Mutations at the interface of a nanobody with Cas2

The nanobody covered a largely hydrophobic patch of beta strands on the CRISPR-associated endoribonuclease Cas2, along with a neighbouring helix and loops. All structures and binding effects described here were predicted by computation, and none was measured in a laboratory.

Target sequence: MRDLILNKYELMWMMVLFDLPVIEKKERKDATEFRKFLLDNGFSMVQYSIYTKLFSGKDACEKYYKMIHDNLPTKGKVDIITITDRQYGNIISYNAGEKRQKKQPEQFLLF

Starting nanobody: QVQLVESGGGLVQAGGSLRLSCAASGFTVSTSLMRWYRQAPGKEREWVAAIDWGKGDTYYADSVKGRFTISRDNAKNTVYLQMNSLKPEDTAVYYCNVLRFGGGIAGDSYWGQGTQVTVSA

Modelled complex:
């Protein structure tokens, strides 16, 4: 077996997806604070409401689930999806009118 | 313009050491996922090591853990791969890679030209 299979099972991507209200001033502040919280804890913005972080194995993810739970904004929805590096590498991306195949994922349905 | 230029490859005897460099331009290494891959003749390209954004947590394939160290110098915008206790099985072309976010969930990936590492018995 190739080493790639073993490495896939050790490396994990955690994605935090959210839909937070931003009409009221307090809501905008809460959303900004949640974004800053994620950035301060090693996440990177992939899209405006999708943040991701890399982990060595599933066990490393567990403390982050609790940490995010303890720092949730008061309103809105926050989803957390954790996938293997193999699953991440299998993301299908289309770039309309372009030869690169990694720019415009259709829908993120596999978590 | 994203560019990655690898250097530091060469011929070394088993048990020896080499340090690879990846000089980056057109982006900041500390805000991206920087990776090393390698490809031996007749084999698929395989992941070797990664250093992530921000604090710079590091990740290694099992086959190199304990022997290779990935690091970066943010002032020089350069990523390194220190390779110790080299084995003939480490012979490959080594590639630097960056994954940049902001171009979809999968991000945008860019590759350097590669640098040859040859480990003789």

Residues are numbered sequentially along each chain, not by an antibody scheme. At the start, the binder's CDR1 and CDR2 lay over strand residues including target L11, W13 and L54, while CDR3 reached from target W13 across to Y88 and I91. Each round mutated the best design so far and was judged against it.

Round 1 combined D52M in CDR2 with G107P in CDR3, where the original residues only grazed target L54 and Y88, respectively. The pair is expected to hurt binding greatly and was dropped. The variant could not be placed reliably on the target, so no contacts were available to explain the result or separate the mutations.

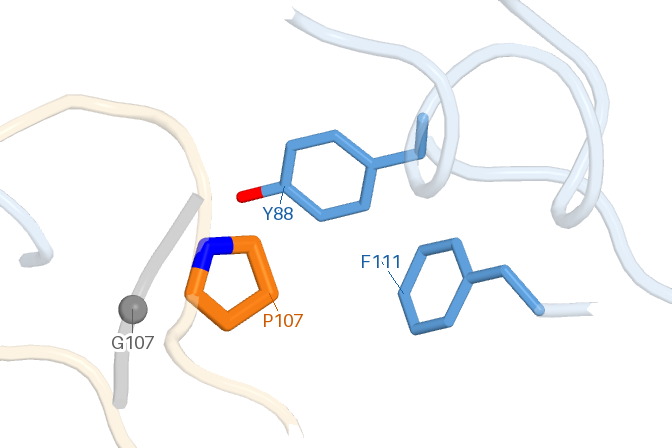
G107P near target Y88 and F111, with the old side chain gray, the new one orange and target residues blue. Throughout, dashed lines are the polar contacts of just the one model drawn; the text follows the consensus of the predictions, so the two can differ.

Round 2 introduced R35K in CDR1 and S109Q in CDR3, replacing residues that had no consistent contact with the target. These mutations are expected to help, and both were carried forward. In a shifted pose, K35 lay against target L11 and formed a salt bridge with D85, while Q109 met target G89. The new charge pair was a plausible source of the gain, although this round did not isolate it.

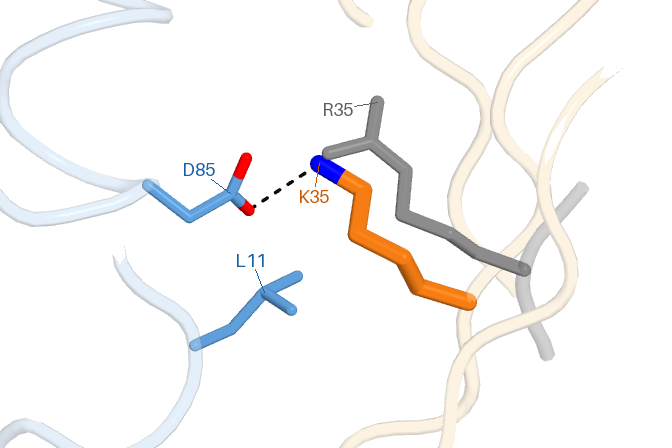
R35K with target L11 and D85.

In round 3, L99F changed a CDR3 leucine that rested on target W13 and Y88. Phenylalanine is expected to help here, and it was kept. It touched the same residues, and binder F101 regained a contact with target V46. A broad, flat ring probably filled the space beside these aromatic side chains better than leucine did.

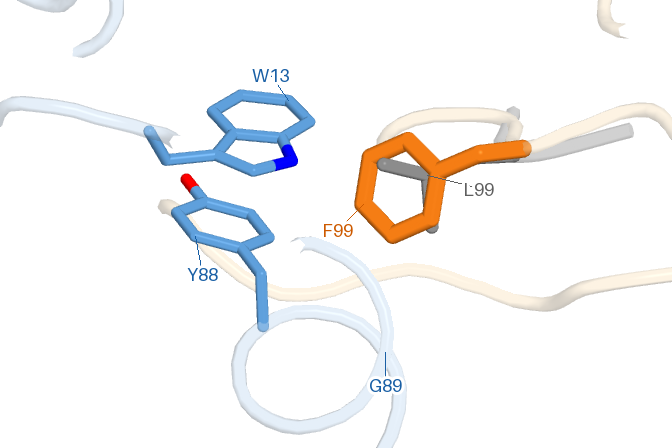
L99F with target W13, Y88 and G89.

Round 4 tested Y59W in CDR2, where tyrosine lay against target L11, L54 and F55. The mutation is expected to hurt severely and was discarded. No dependable binding pose emerged. The larger indole may have fitted poorly on a surface that accommodated tyrosine, despite their shared aromatic character.

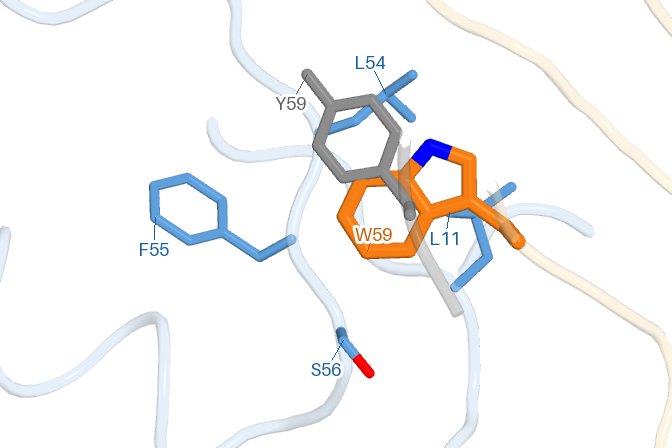
Y59W with target L11, L54, F55 and S56.

Round 5 paired D52P with G104L in CDR3. The aspartate had brushed target L54, and the glycine had brushed V46 and Q47. Together the mutations are expected to hurt greatly, and neither was retained. P52 settled against target L54 and the L104 backbone hydrogen-bonded to target Q47, but binder K35 and A50 lost contact with target L11. Both replacements restrict backbone geometry, so either may have strained its loop.

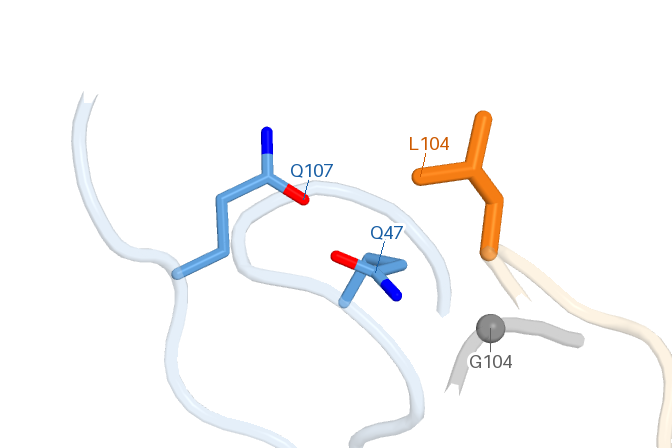
G104L with target Q47 and Q107.

Round 6 made K35R and, in CDR2, A50V. Both old residues touched target L11, and the lysine also paired with D85. This combination is expected to hurt substantially and was set aside. R35 preserved the salt bridge and V50 reached target L11 and L54, yet the binder moved, and its framework residue W47 left target E10 and S56. Added bulk at either position may have changed how the nanobody sat.

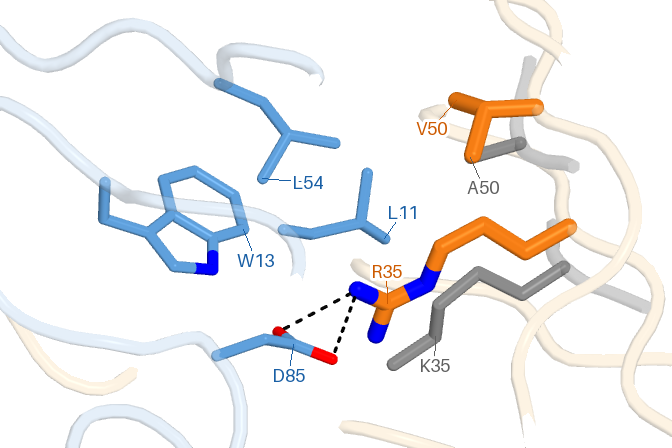
K35R and A50V with target L11, W13, L54 and D85.

Round 7 joined L33M in CDR1 with Y59R. The leucine had contacted target W13 and L54, and the tyrosine L11, L54 and F55. The changes are expected to hurt severely, so the round 3 design stood. There was no reliable pose to inspect. Placing a charge on a hydrophobic patch could have been costly, though the more flexible methionine may also have contributed.

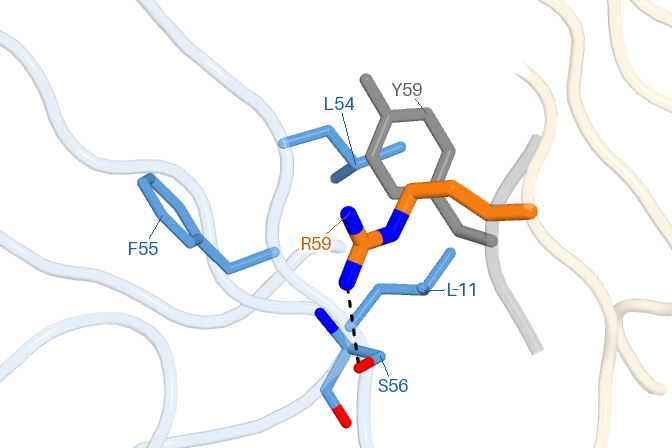
Y59R with target L11, L54, F55 and S56.

In round 8, L33G and F99V replaced residues that shared target W13 and also touched L54 and Y88, respectively. They are expected to hurt by a wide margin and were rejected. V99 kept its partners, but G33 only skimmed target L54, and the binder shifted until its framework met target F108 and F111. The smaller residues probably left the surface around target W13 poorly covered.

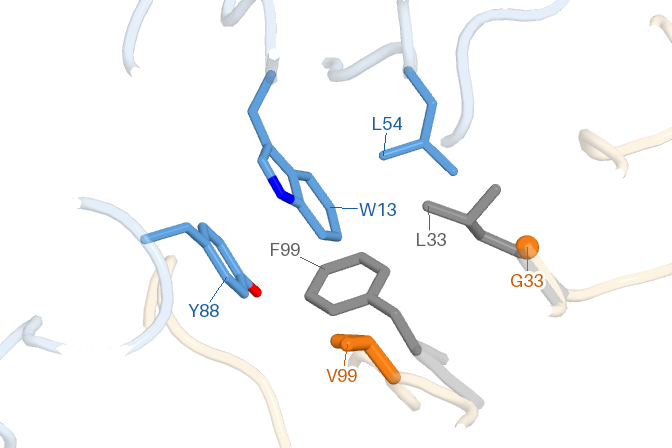
F99V and L33G with target W13, L54 and Y88, the old binder laid onto the new pose.

Round 9 applied G102R and G107P to two CDR3 glycines, neither then in regular contact with the target. The pair is expected to help, and the variant became the best design so far. R102 found no stable partner, whereas P107 rested on target Y88 and binder F99 gained contacts with target D85 and G89. Proline may have steadied the loop against the helix. Its presence here suggested that the round 1 result arose from D52M or from the different sequence background.

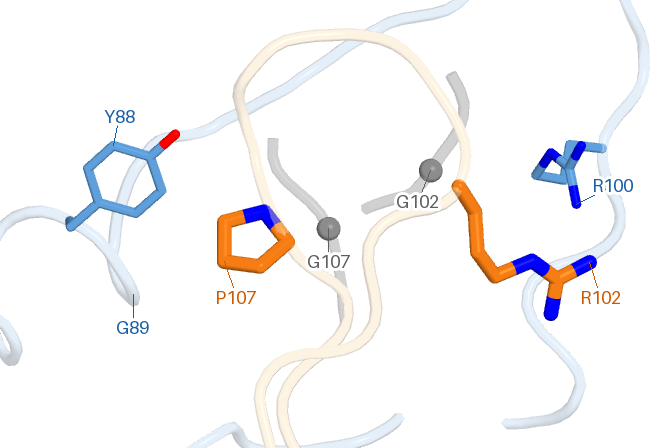
G107P and G102R with target Y88, G89 and R100.

Round 10 combined Y59G with A106G in CDR3. The tyrosine had covered target L11 and L54, and the alanine had touched I91. The two glycines are expected to hurt greatly and were not kept. No trustworthy pose was obtained, but lost hydrophobic surface and looser loops were both reasonable explanations.

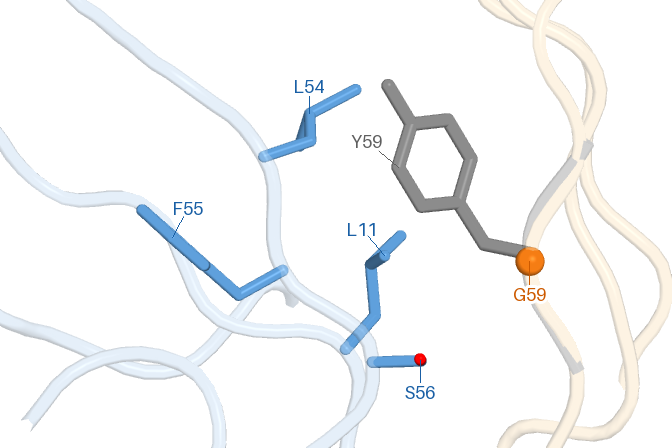
Y59G with target L11, L54, F55 and S56, the variant laid onto the earlier design's pose.

In round 11, K35R altered the lysine beside target L11 and D85, while D52S altered the aspartate that grazed target L54. These mutations are expected to hurt markedly, and both were dropped. R35 still paired with target D85 but no longer touched L11, S52 had no lasting contact, and the pose moved. A salt bridge alone was apparently insufficient, although the serine's share remained unknown.

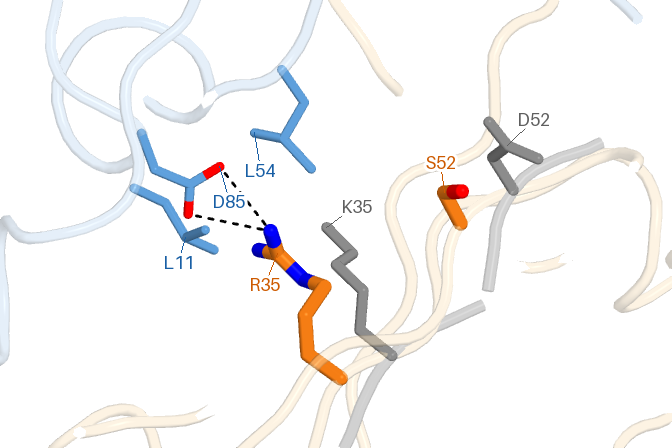
K35R and D52S with target L11, L54 and D85.

Round 12 tested P107F, replacing the proline that lay on target Y88. This mutation is expected to hurt, so proline stayed. F107 touched both target Y88 and W13, so the contacts did not explain the loss. Proline's constraint on the backbone may have mattered more than added aromatic surface.

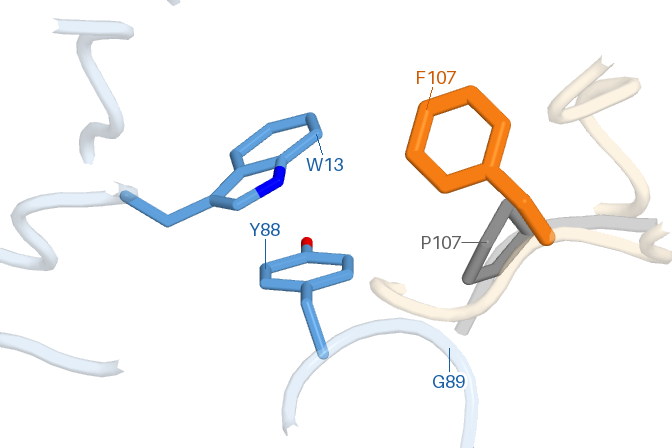
P107F with target W13, Y88 and G89.

Round 13 brought together A50P and F99Y. The alanine had lightly touched target L11, while the phenylalanine sat among W13, D85, Y88 and G89. The combination is expected to hurt and was not adopted. Y99 kept those neighbours and added hydrogen bonds to target D85 and the G89 backbone, and P50 met target L11 and L54. However, the pose shifted and binder K35 lost its close packing with target L11 and D85. The cost of burying a hydroxyl, or of fitting in a proline, may have outweighed the new bonds.

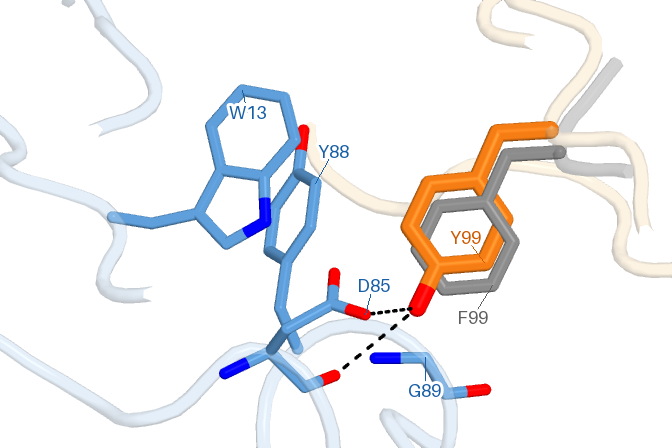
F99Y with target W13, D85, Y88 and G89.

Round 14 made F101M and P107V in CDR3, at residues touching target W13 and Y88, respectively. These changes are expected to hurt, and the round 9 design remained the best so far. M101 still reached target W13, but V107 had no steady partner. The binder moved, and its I105 lost both contact with target I50 and a backbone hydrogen bond to Y88. This was consistent with proline organizing the loop, though an effect of methionine could not be excluded.

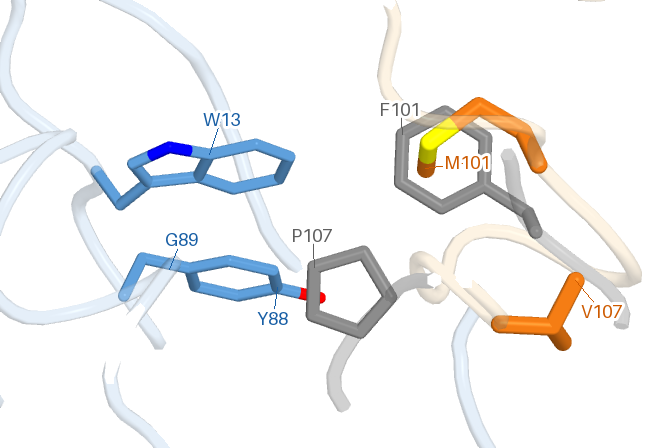
P107V and F101M with target W13, Y88 and G89.

In round 15, L33S replaced the leucine on target W13 and L54, and A50L replaced the alanine at the edge of target L11. The pair is expected to hurt and was discarded. In the altered pose, S33 merely brushed target L54, while L50 lay against it. A leucine at position 50 apparently did not make up for the one removed from position 33.

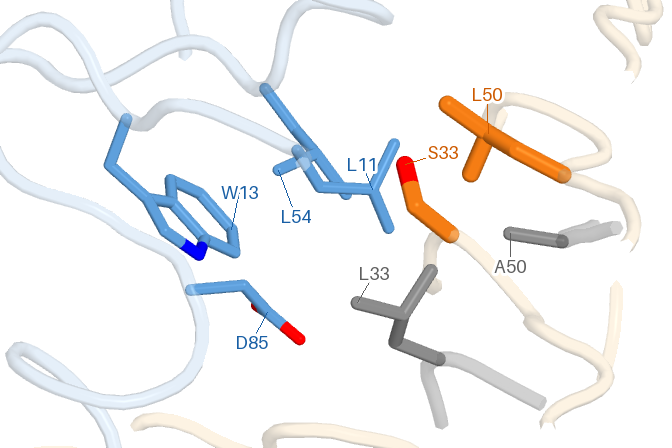
L33S and A50L with target L11, W13, L54 and D85.

Round 16 examined K35R alone, at the lysine that touched target L11 and formed the salt bridge with D85. Arginine is expected to hurt greatly, and lysine was retained. The salt bridge survived, but the contact with target L11 did not, and a change of pose drew binder W47 away from target Y9, E10 and S56. Since the charge was unchanged, the broader guanidinium group probably fitted poorly. This mutation could have been enough to account for rounds 6 and 11.

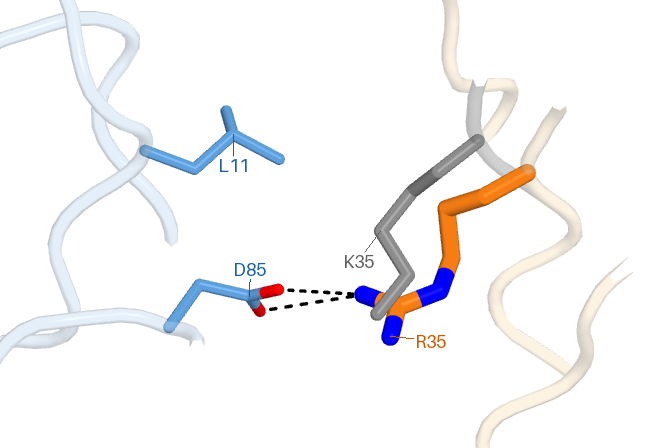
K35R with target L11 and D85.

Round 17 tested L33A, at the leucine spanning target W13 and L54. The substitution is expected to hurt and was not carried forward. A33 reached only target W13, and binder Y59 lost contact with target L11. A methyl group was probably too short to cover both of leucine's hydrophobic partners.

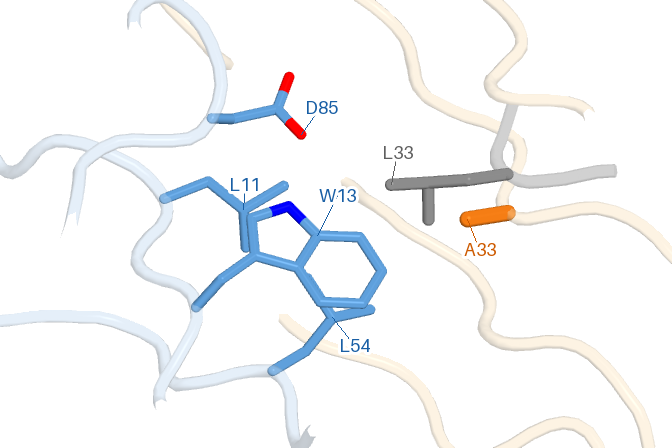
L33A with target L11, W13, L54 and D85.

Round 18 paired L33H with F99Y. The leucine had rested on target W13 and L54, and the phenylalanine on W13, D85, Y88 and G89. Jointly they are expected to hurt severely, and neither was kept. Both new residues preserved those contacts, and Y99 again hydrogen-bonded to target D85 and G89, while binder W53 left target W13. Moving polar groups out of water into this mostly nonpolar region may have cost more than the bonds returned.

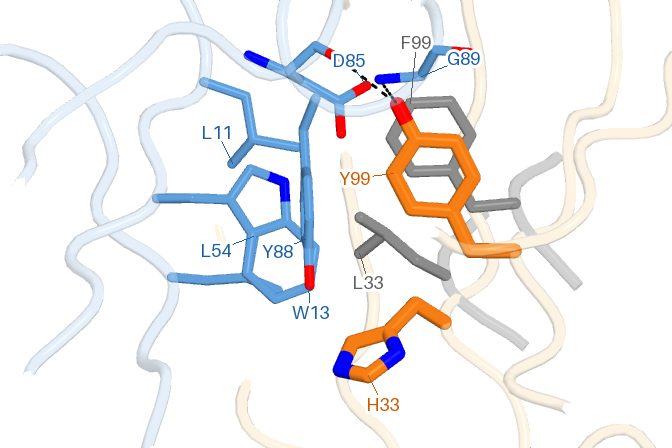
F99Y and L33H with target W13, L54, D85, Y88 and G89.

Round 19 combined Y59P, at the tyrosine on target L11 and L54, with F99L, at the ring between target W13 and the helix. The mutations are expected to hurt greatly and were rejected. P59 touched only target S56, and L99 only target W13. Reduced coverage of both hydrophobic areas was the likely cause, in line with the preference for phenylalanine in round 3.

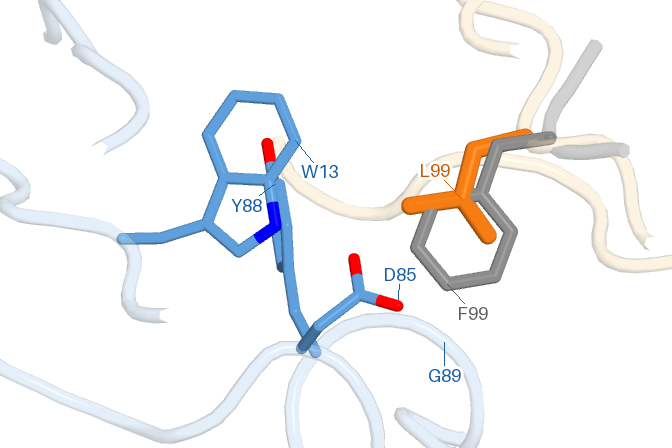
F99L with target W13, D85, Y88 and G89.

The best design overall came from round 9. It carried R35K, L99F, G102R, G107P and S109Q, which together are expected to help greatly relative to the start, and its interface was modelled with confidence.

Final nanobody: QVQLVESGGGLVQAGGSLRLSCAASGFTVSTSLMKWYRQAPGKEREWVAAIDWGKGDTYYADSVKGRFTISRDNAKNTVYLQMNSLKPEDTAVYYCNVFRFRGGIAPDQYWGQGTQVTVSA

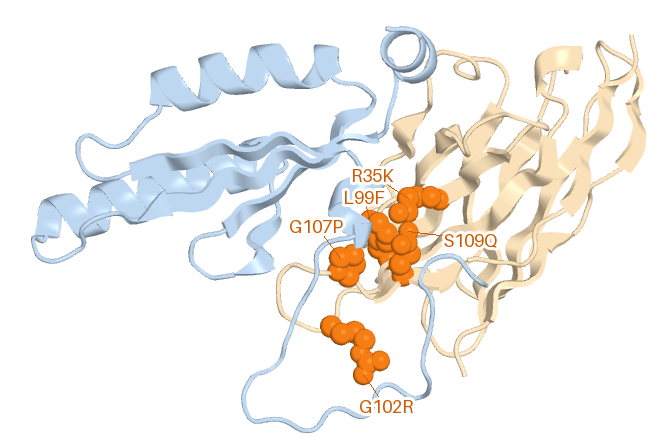
The whole final complex, with the target pale blue, the binder pale orange and side chains that differ from the start as orange spheres.

The predictions favored close hydrophobic coverage of target L11, W13, L54 and Y88, with a well-fitted positive charge beside target D85. On the binder, this meant leucine at 33 to span W13 and L54, lysine at 35 to touch L11 while pairing with D85, and phenylalanine at 99 between W13 and the helix. Tyrosine was preferred at 59, over target L11 and L54, and proline at 107, against target Y88. Binder W47, W53, F101 and I105 supplied further packing, and framework Y37 hydrogen-bonded to target D85, but their individual contributions were not tested. Neither were those of binder R102 and Q109.

The predictions disfavored arginine at 35, alanine at 33, tryptophan at 59 and phenylalanine at 107, each tested alone. Every other replacement of binder L33, Y59 or F99, and every change to A50 or D52, also appeared only in poorer designs, though always alongside a second mutation. Added contacts or hydrogen bonds did not reliably improve predicted binding, and the favored side chains were those whose size and shape appeared to leave the neighbouring packing largely intact.